Student: The target is a UPF0033 domain-containing protein from Alphaproteobacteria: MENTPNGLLDAQGLKCPLPVLRARKSIRSIEIGAMLTVLATDPAAPDDFKAFCDQAGHELISSKDVDGVITITLRRGR

The starting binder is an antibody Fv: VH: QVQLKESGPGLVAPSQSLSITCTVSGFSLSAEFFHWVRQPPGKGLEWLGVIIVDDIIIYNSALMSRVSISKDNSKSQVFLKMKSLQTDDTAMYYCARDLRIKGKPQFNMAYWGQGTSVTVSS VL: QAVVTQESALTTSPGETVTLTCRSSTGAVTDADNVNWVQEKPDHLFTGLIGGRSSRVPGVPARFSGSLIGDKAALTITGAQTEDEAIYFCALLLGNQWVFGGGTKLTVL

Co-folded model of the target and the binder:
């Protein structure tokens, strides 16, 4: 059972378009099939990341808002 | 007051596996980030990985084929497992909790356990 | 294979201001980077001091502060005290990897 090289991006405090721009760079450093977890506080982030995943060929796994911290998990598709 | 206490086997033979338990008191584990870090004798610190939200784990890429991190929220425990131990895996092993302020993770290894010594020797 | 470099040793005196630095082999440390400063005292007593960029851990004395100096992260102790004699590690989040420096042994005489 091999561990997948997942990634983590701290985008707290960043406003559109910065969270997605940082994620576009970060996702290149993980393998296809691995997950990137993004922490964001911009309310636009869930919609922005859905659009990013659709355009870039990634899979949006989840988006959860707990006390103003939005945890977005996506899987690299290409 | 945050308390973390590591518990491990002490002595392990080469090629065998290591299991270390970090017991956390005074806090709920559910959303907290927990790091594992080791320090070989007379050397600096090496980060092994972190368990974050939804039990997603980020591993040290150099070690990820041999390391497994998990937790059990109901027991307030975080686990480190390593396989295929060699003598250079001899170290003090620490768990550390990342700081949260008003629910926001600070990316700050603020609270450390006392560490547990692991010696890999035949 | 990123390397994080710190001074191996520094000496200061009580009441003096001392600055420790933390350099990345991959480029400049910027205000977008996550930096940790951790203190090791005898016997293997580790305490976080500064996290994120410059946020002080609650309970850490105000004399400890984090900053950027040029292309490096810095820990400044303003008015060093004898109990500050310790080994200080920095860690940088480079990509998705926390990379520790080699540690600075601070002597307070």

Where do they meet?

Tutor: Mainly on the target's strands. Numbering each chain sequentially, VH F33, P105 and F107 gather around target L39. VH CDR-H2 covers target N6 to L8, T37, K64, T71 and T73, while VL N96 meets target N6 and G7. All structures and outcomes here are computed predictions, with no binding measured.

Student: Is VH P105F likely to strengthen binding?

Tutor: No, it is predicted to weaken it greatly. The proline rests against target Q12, L39 and V69, with a backbone hydrogen bond to Q12. The variant cannot be placed reliably; perhaps phenylalanine is too bulky or loosens the loop.

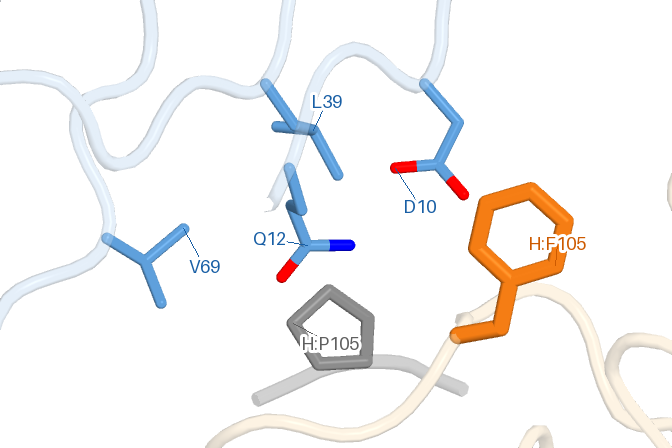
VH P105F overlaid on the earlier pose near target D10, Q12, L39 and V69, with the old side chain gray, the new orange and the target blue. Here and below, any dashes link polar atoms that lie close in one sampled model; only those that persist from model to model count as bonds in the text.

Student: Does VH I52L+V53P enhance predicted binding?

Tutor: No, it reduces it sharply. The original residues touch target T37 and T71, respectively, and the variant's placement is uncertain. Proline may distort CDR-H2, but neither substitution is isolated.

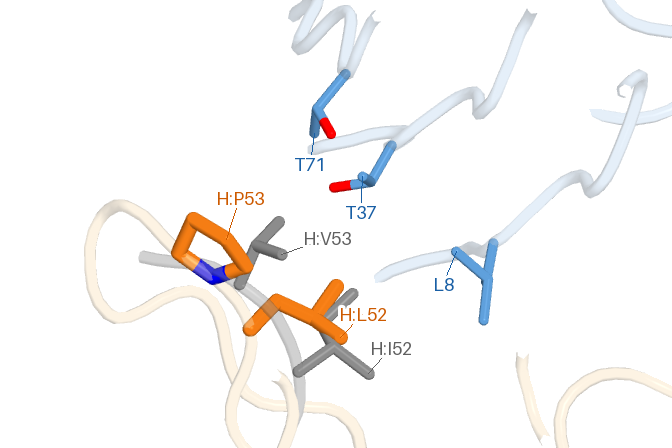
VH I52L+V53P with target L8, T37 and T71.

Student: True or false: VH G103I + VL N34R would outperform the current lead.

Tutor: False, it is expected to underperform. VH G103 only grazes target V69, as VL N34 does target D10. Larger side chains might crowd these spots, though no dependable complex shows it.

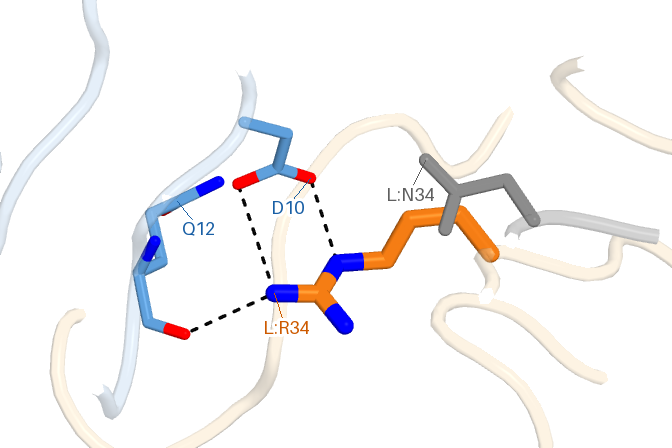
VL N34R with target D10 and Q12.

Student: Is VH I52L+F107L + VL A32D likely to help?

Tutor: No, predicted binding weakens, and the new contacts are unclear. In the lead, VH I52 meets target T37, VL A32 brushes target R22, and VH F107 spans target L8, D10 and L39. Losing that ring is one possible cause.

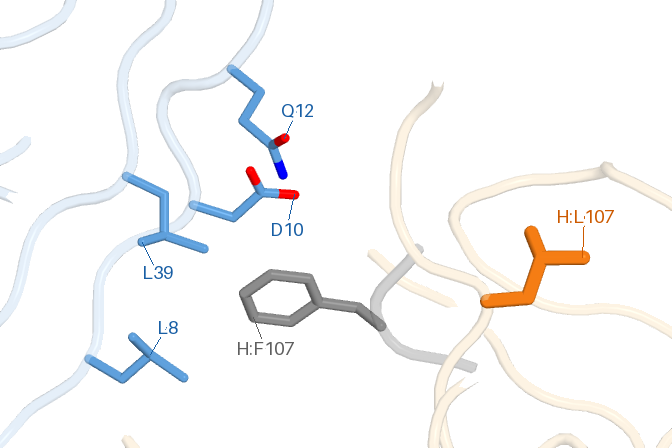
VH F107L overlaid on the earlier pose near target L8, D10, Q12 and L39.

Student: Does VH D54L + VL N96H enhance binding?

Tutor: Yes, in the prediction, and it becomes the current lead. VH L54 trades a salt bridge to target K64 for packing against K64, V66 and T71. VL N96 hydrogen-bonds to the target's N6 backbone; histidine instead bonds to S29 and the L8 and S26 backbones, and touches G7, S26 and I30. The binder shifts, and VH Y59 and V67 lose target N3. Either substitution could supply the gain.

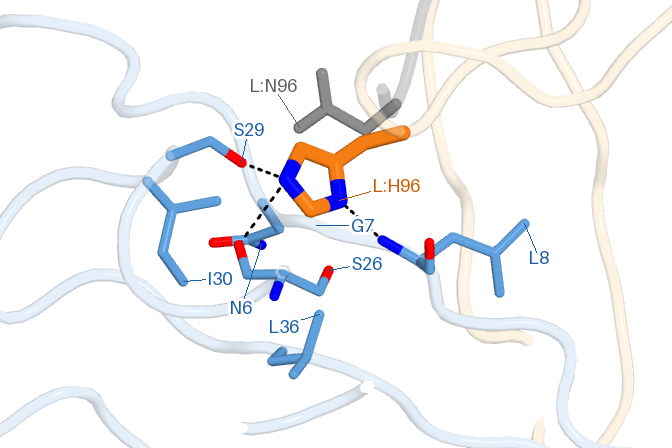
VL N96H with target N6 to L8, S26, S29 and I30.

Student: True or false: VH Q106L+F107S would beat this lead.

Tutor: False, it is predicted to do worse. VH L106 makes fuller contact with target Q12, but VH S107 keeps no stable contact. Uncovering target L8 and L39 probably outweighs the gain.

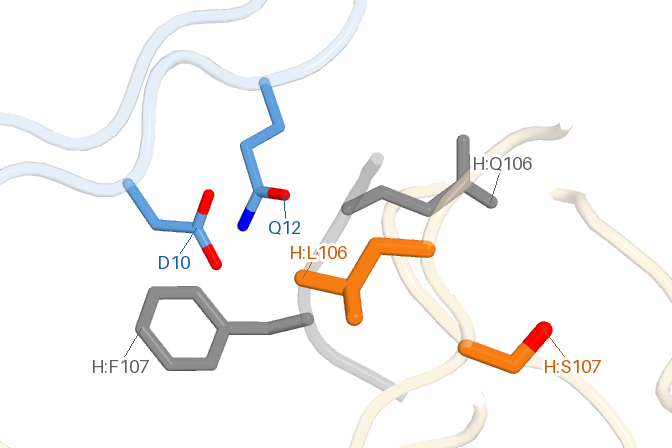
VH Q106L+F107S near target D10 and Q12, with the earlier binder overlaid on the new pose.

Student: Is VH F107N alone likely to strengthen binding?

Tutor: No, predicted binding falls steeply, with no trustworthy placement. This isolates the position and suggests that a small polar side chain cannot replace the ring over target L8 and L39.

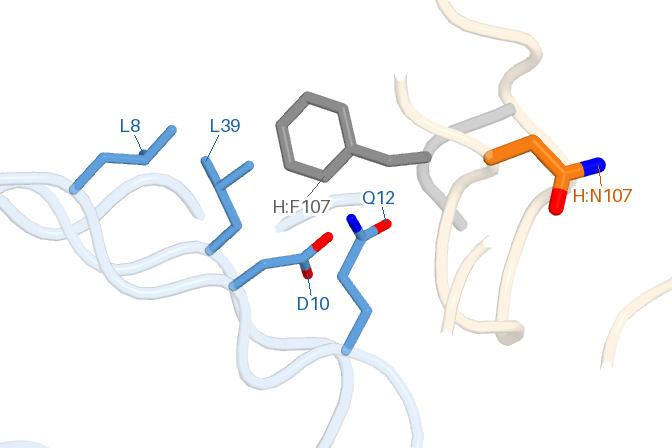
VH F107N with target L8, D10, Q12 and L39.

Student: Does VH F33V+L54G improve modelled binding?

Tutor: No, it greatly reduces it. VH F33 covers target L39, and VH L54 covers target K64, V66 and T71. Shrinking both presumably strips away packing, although the variant's geometry is unresolved.

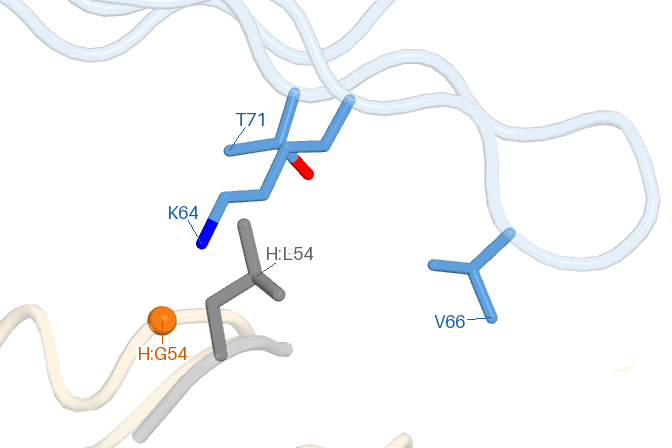
VH L54G with target K64, V66 and T71.

Student: True or false: VH L54N+I56F+I58R would outperform the lead.

Tutor: False, it is expected to fall far short, with no clear docking. The substitutions replace aliphatic side chains lying against target V66, T37 and L8, respectively. Arginine may suit hydrophobic L8 poorly, but any of them could contribute.

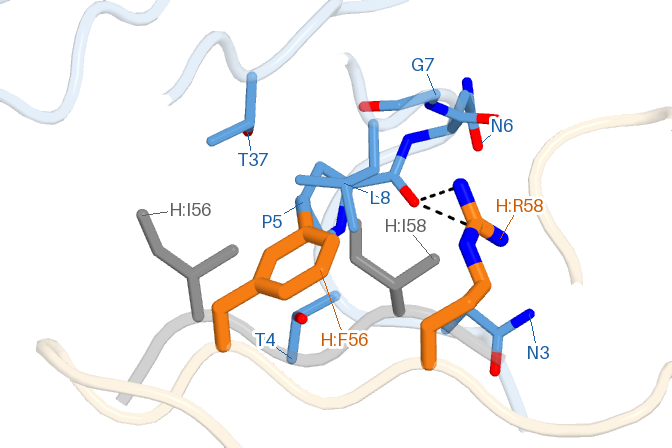
VH I56F+I58R with target N3 to L8 and T37.

Student: Is VL T30Y+H96L likely to tighten binding?

Tutor: No, it is predicted to be much weaker, and its orientation is uncertain. VL T30 merely skims target R22, so I suspect the loss of VL H96, whose side-chain hydrogen bonds leucine cannot reproduce.

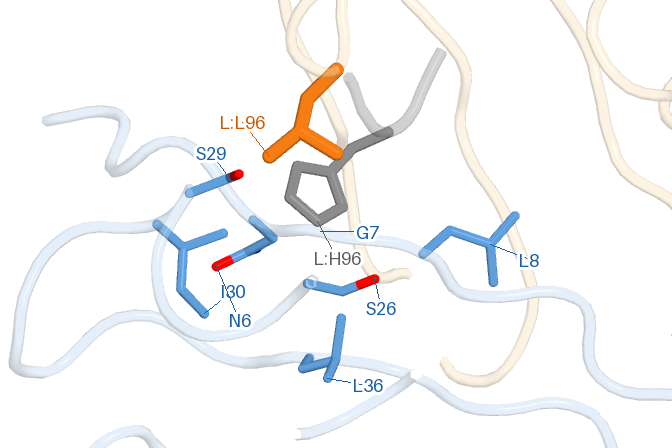
VL H96L with target N6 to L8, S26, S29 and I30.

Student: Does VL D33Q enhance predicted binding?

Tutor: No, it reduces it. Aspartate lies at the fringe of target R22, and glutamine holds no lasting contact. So faint a contact explains little, though longer-range charge attraction may matter.

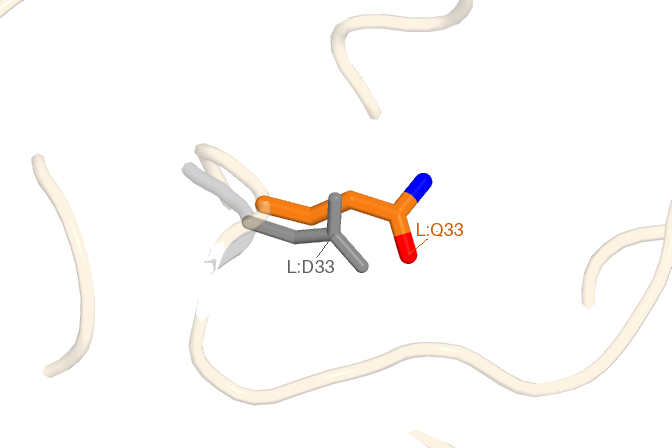
VL D33Q, with the earlier binder overlaid on the new pose and no target residue close enough to draw.

Student: True or false: VL N34S would beat the lead.

Tutor: True, it is predicted to bind better and becomes the current lead. Both residues hydrogen-bond to target D10, so the contacts leave the gain unexplained. The smaller serine may fit more comfortably.

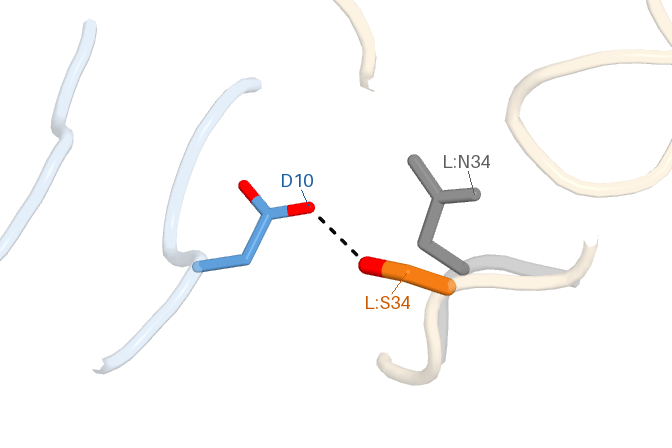
VL N34S with target D10.

Student: Is VL A32D by itself likely to help?

Tutor: No, it is predicted to be about neutral, so alanine stays. The backbone hydrogen bond to target R22 survives, packing against target L14 and R22 goes, and no salt bridge appears.

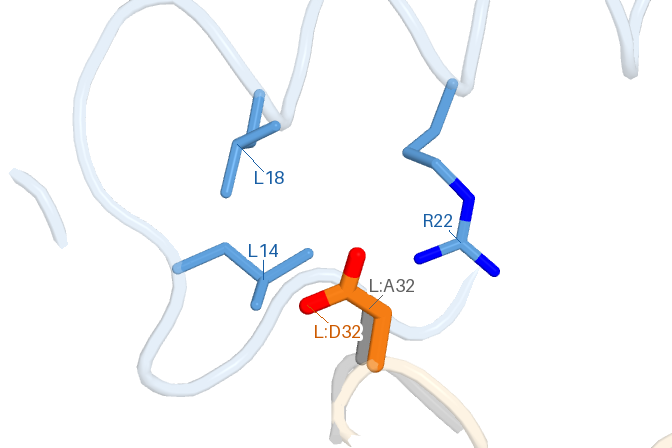
VL A32D with target L14, L18 and R22.

Student: Does VH Q106K+F107W + VL S34D enhance binding?

Tutor: No, computed binding drops sharply. VH K106, like the glutamine, stays peripheral. VH W107 keeps target L8 and hydrogen-bonds to D10 but loses L39. VL D34 loses serine's bond to target D10, plausibly through repulsion. A new salt bridge from VH R100 to that aspartate apparently cannot compensate.

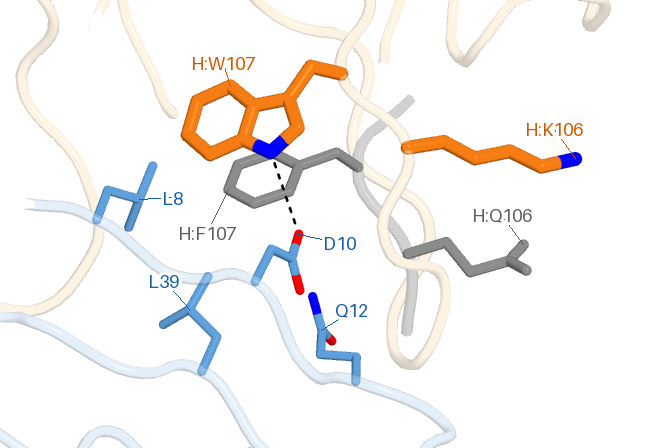
VH Q106K+F107W with target L8, D10, Q12 and L39.

Student: True or false: VH F33Q+I56E+F107Y would outperform the lead.

Tutor: False, it is predicted to do far worse. The binder shifts, and VH position 56 moves from target T37 to T73. VH Q33 scarcely reaches target L39 and VH Y107 has no consistent partner, so lost hydrophobic cover is a plausible cause.

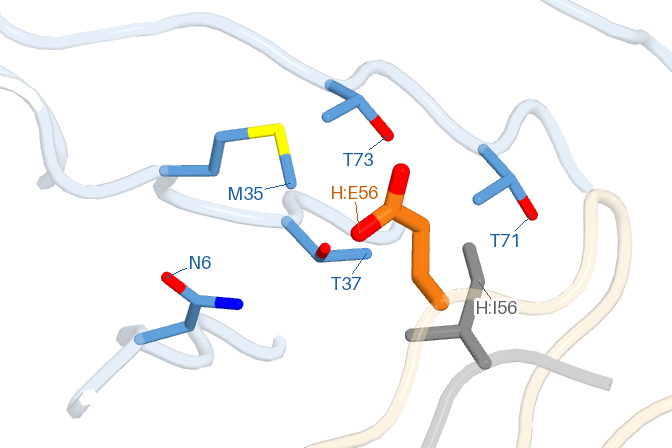
VH I56E with target N6, M35, T37, T71 and T73.

Student: Is VH L54E+I56V+I58V likely to strengthen binding?

Tutor: Yes, predicted binding improves, making this the current lead. VH E54 replaces leucine's broader packing with a salt bridge to target K64. VH V56 adds target T71 to T37, and VH V58 adds target N6 and G7 to L8. VH I57, Y59 and K83 also engage the target's N-terminal stretch, while some packing elsewhere is lost. Smaller valines may allow a closer approach, but the gain belongs to the set.

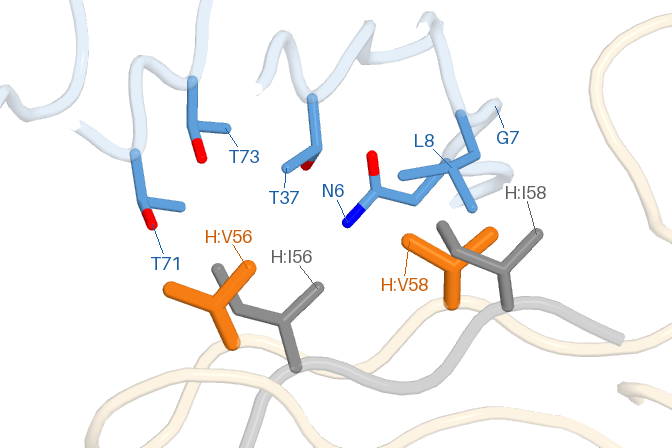
VH I56V+I58V with target N6 to L8, T37, T71 and T73.

Student: Does VH I52L+Q106H+F107N enhance predicted binding?

Tutor: No, it reduces it greatly. VH position 52 moves from target L39 to T37, and VH H106 engages target Q12 and V69, but VH N107 keeps none of the ring's contacts. The binder shifts, with VH V56 and V58 losing packing. That fits the result for VH F107N alone.

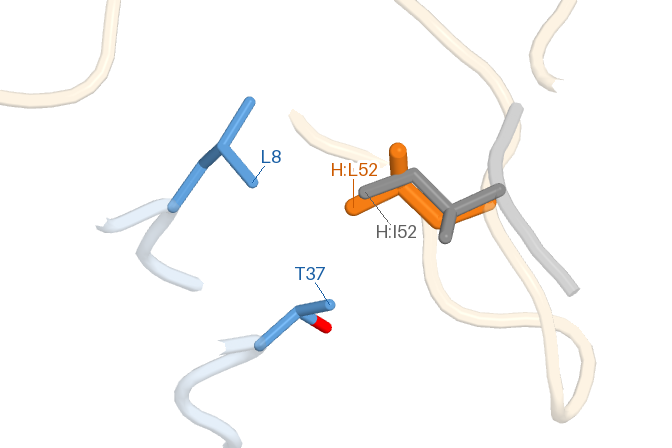
VH I52L near target L8 and T37, with the earlier binder overlaid on the new pose.

Student: Which design is best overall?

Tutor: The one carrying VH D54E+I56V+I58V + VL N34S+N96H relative to the start. It is predicted to bind far better, with a confidently modelled interface: VH: QVQLKESGPGLVAPSQSLSITCTVSGFSLSAEFFHWVRQPPGKGLEWLGVIIVEDVIVYNSALMSRVSISKDNSKSQVFLKMKSLQTDDTAMYYCARDLRIKGKPQFNMAYWGQGTSVTVSS VL: QAVVTQESALTTSPGETVTLTCRSSTGAVTDADSVNWVQEKPDHLFTGLIGGRSSRVPGVPARFSGSLIGDKAALTITGAQTEDEAIYFCALLLGHQWVFGGGTKLTVL

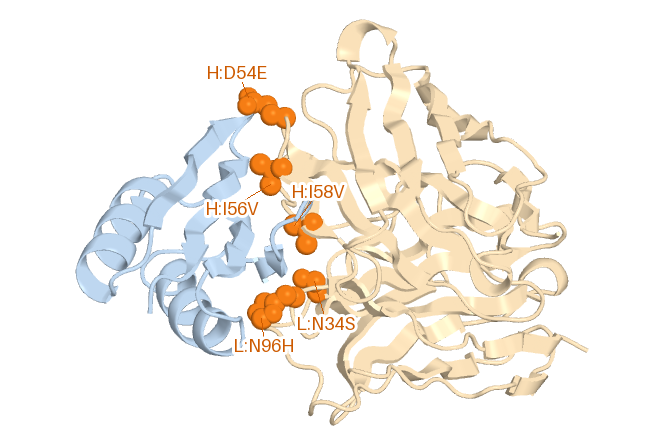
The final complex, with the target pale blue, the binder pale orange and side chains that differ from the start as orange spheres.

Student: What does this target want from a binder?

Tutor: The predictions favor hydrophobic cover over target L8 and L39, from VH F107 alongside VH F33 and I52, with proline kept at VH 105. Around that core, they favor a small hydrogen-bonding serine at VL 34 for target D10, and aspartate at VL 33. Supported only in combinations are histidine at VL 96, linking the target's strand and helix, glutamate at VH 54 facing target K64, and compact valines at VH 56 and 58.

They argue against replacing VH F107, since every variant doing so fares worse, even those with another aromatic. Charged residues at VL 34 and leucine at VH 52 also look worth avoiding, though neither appears alone.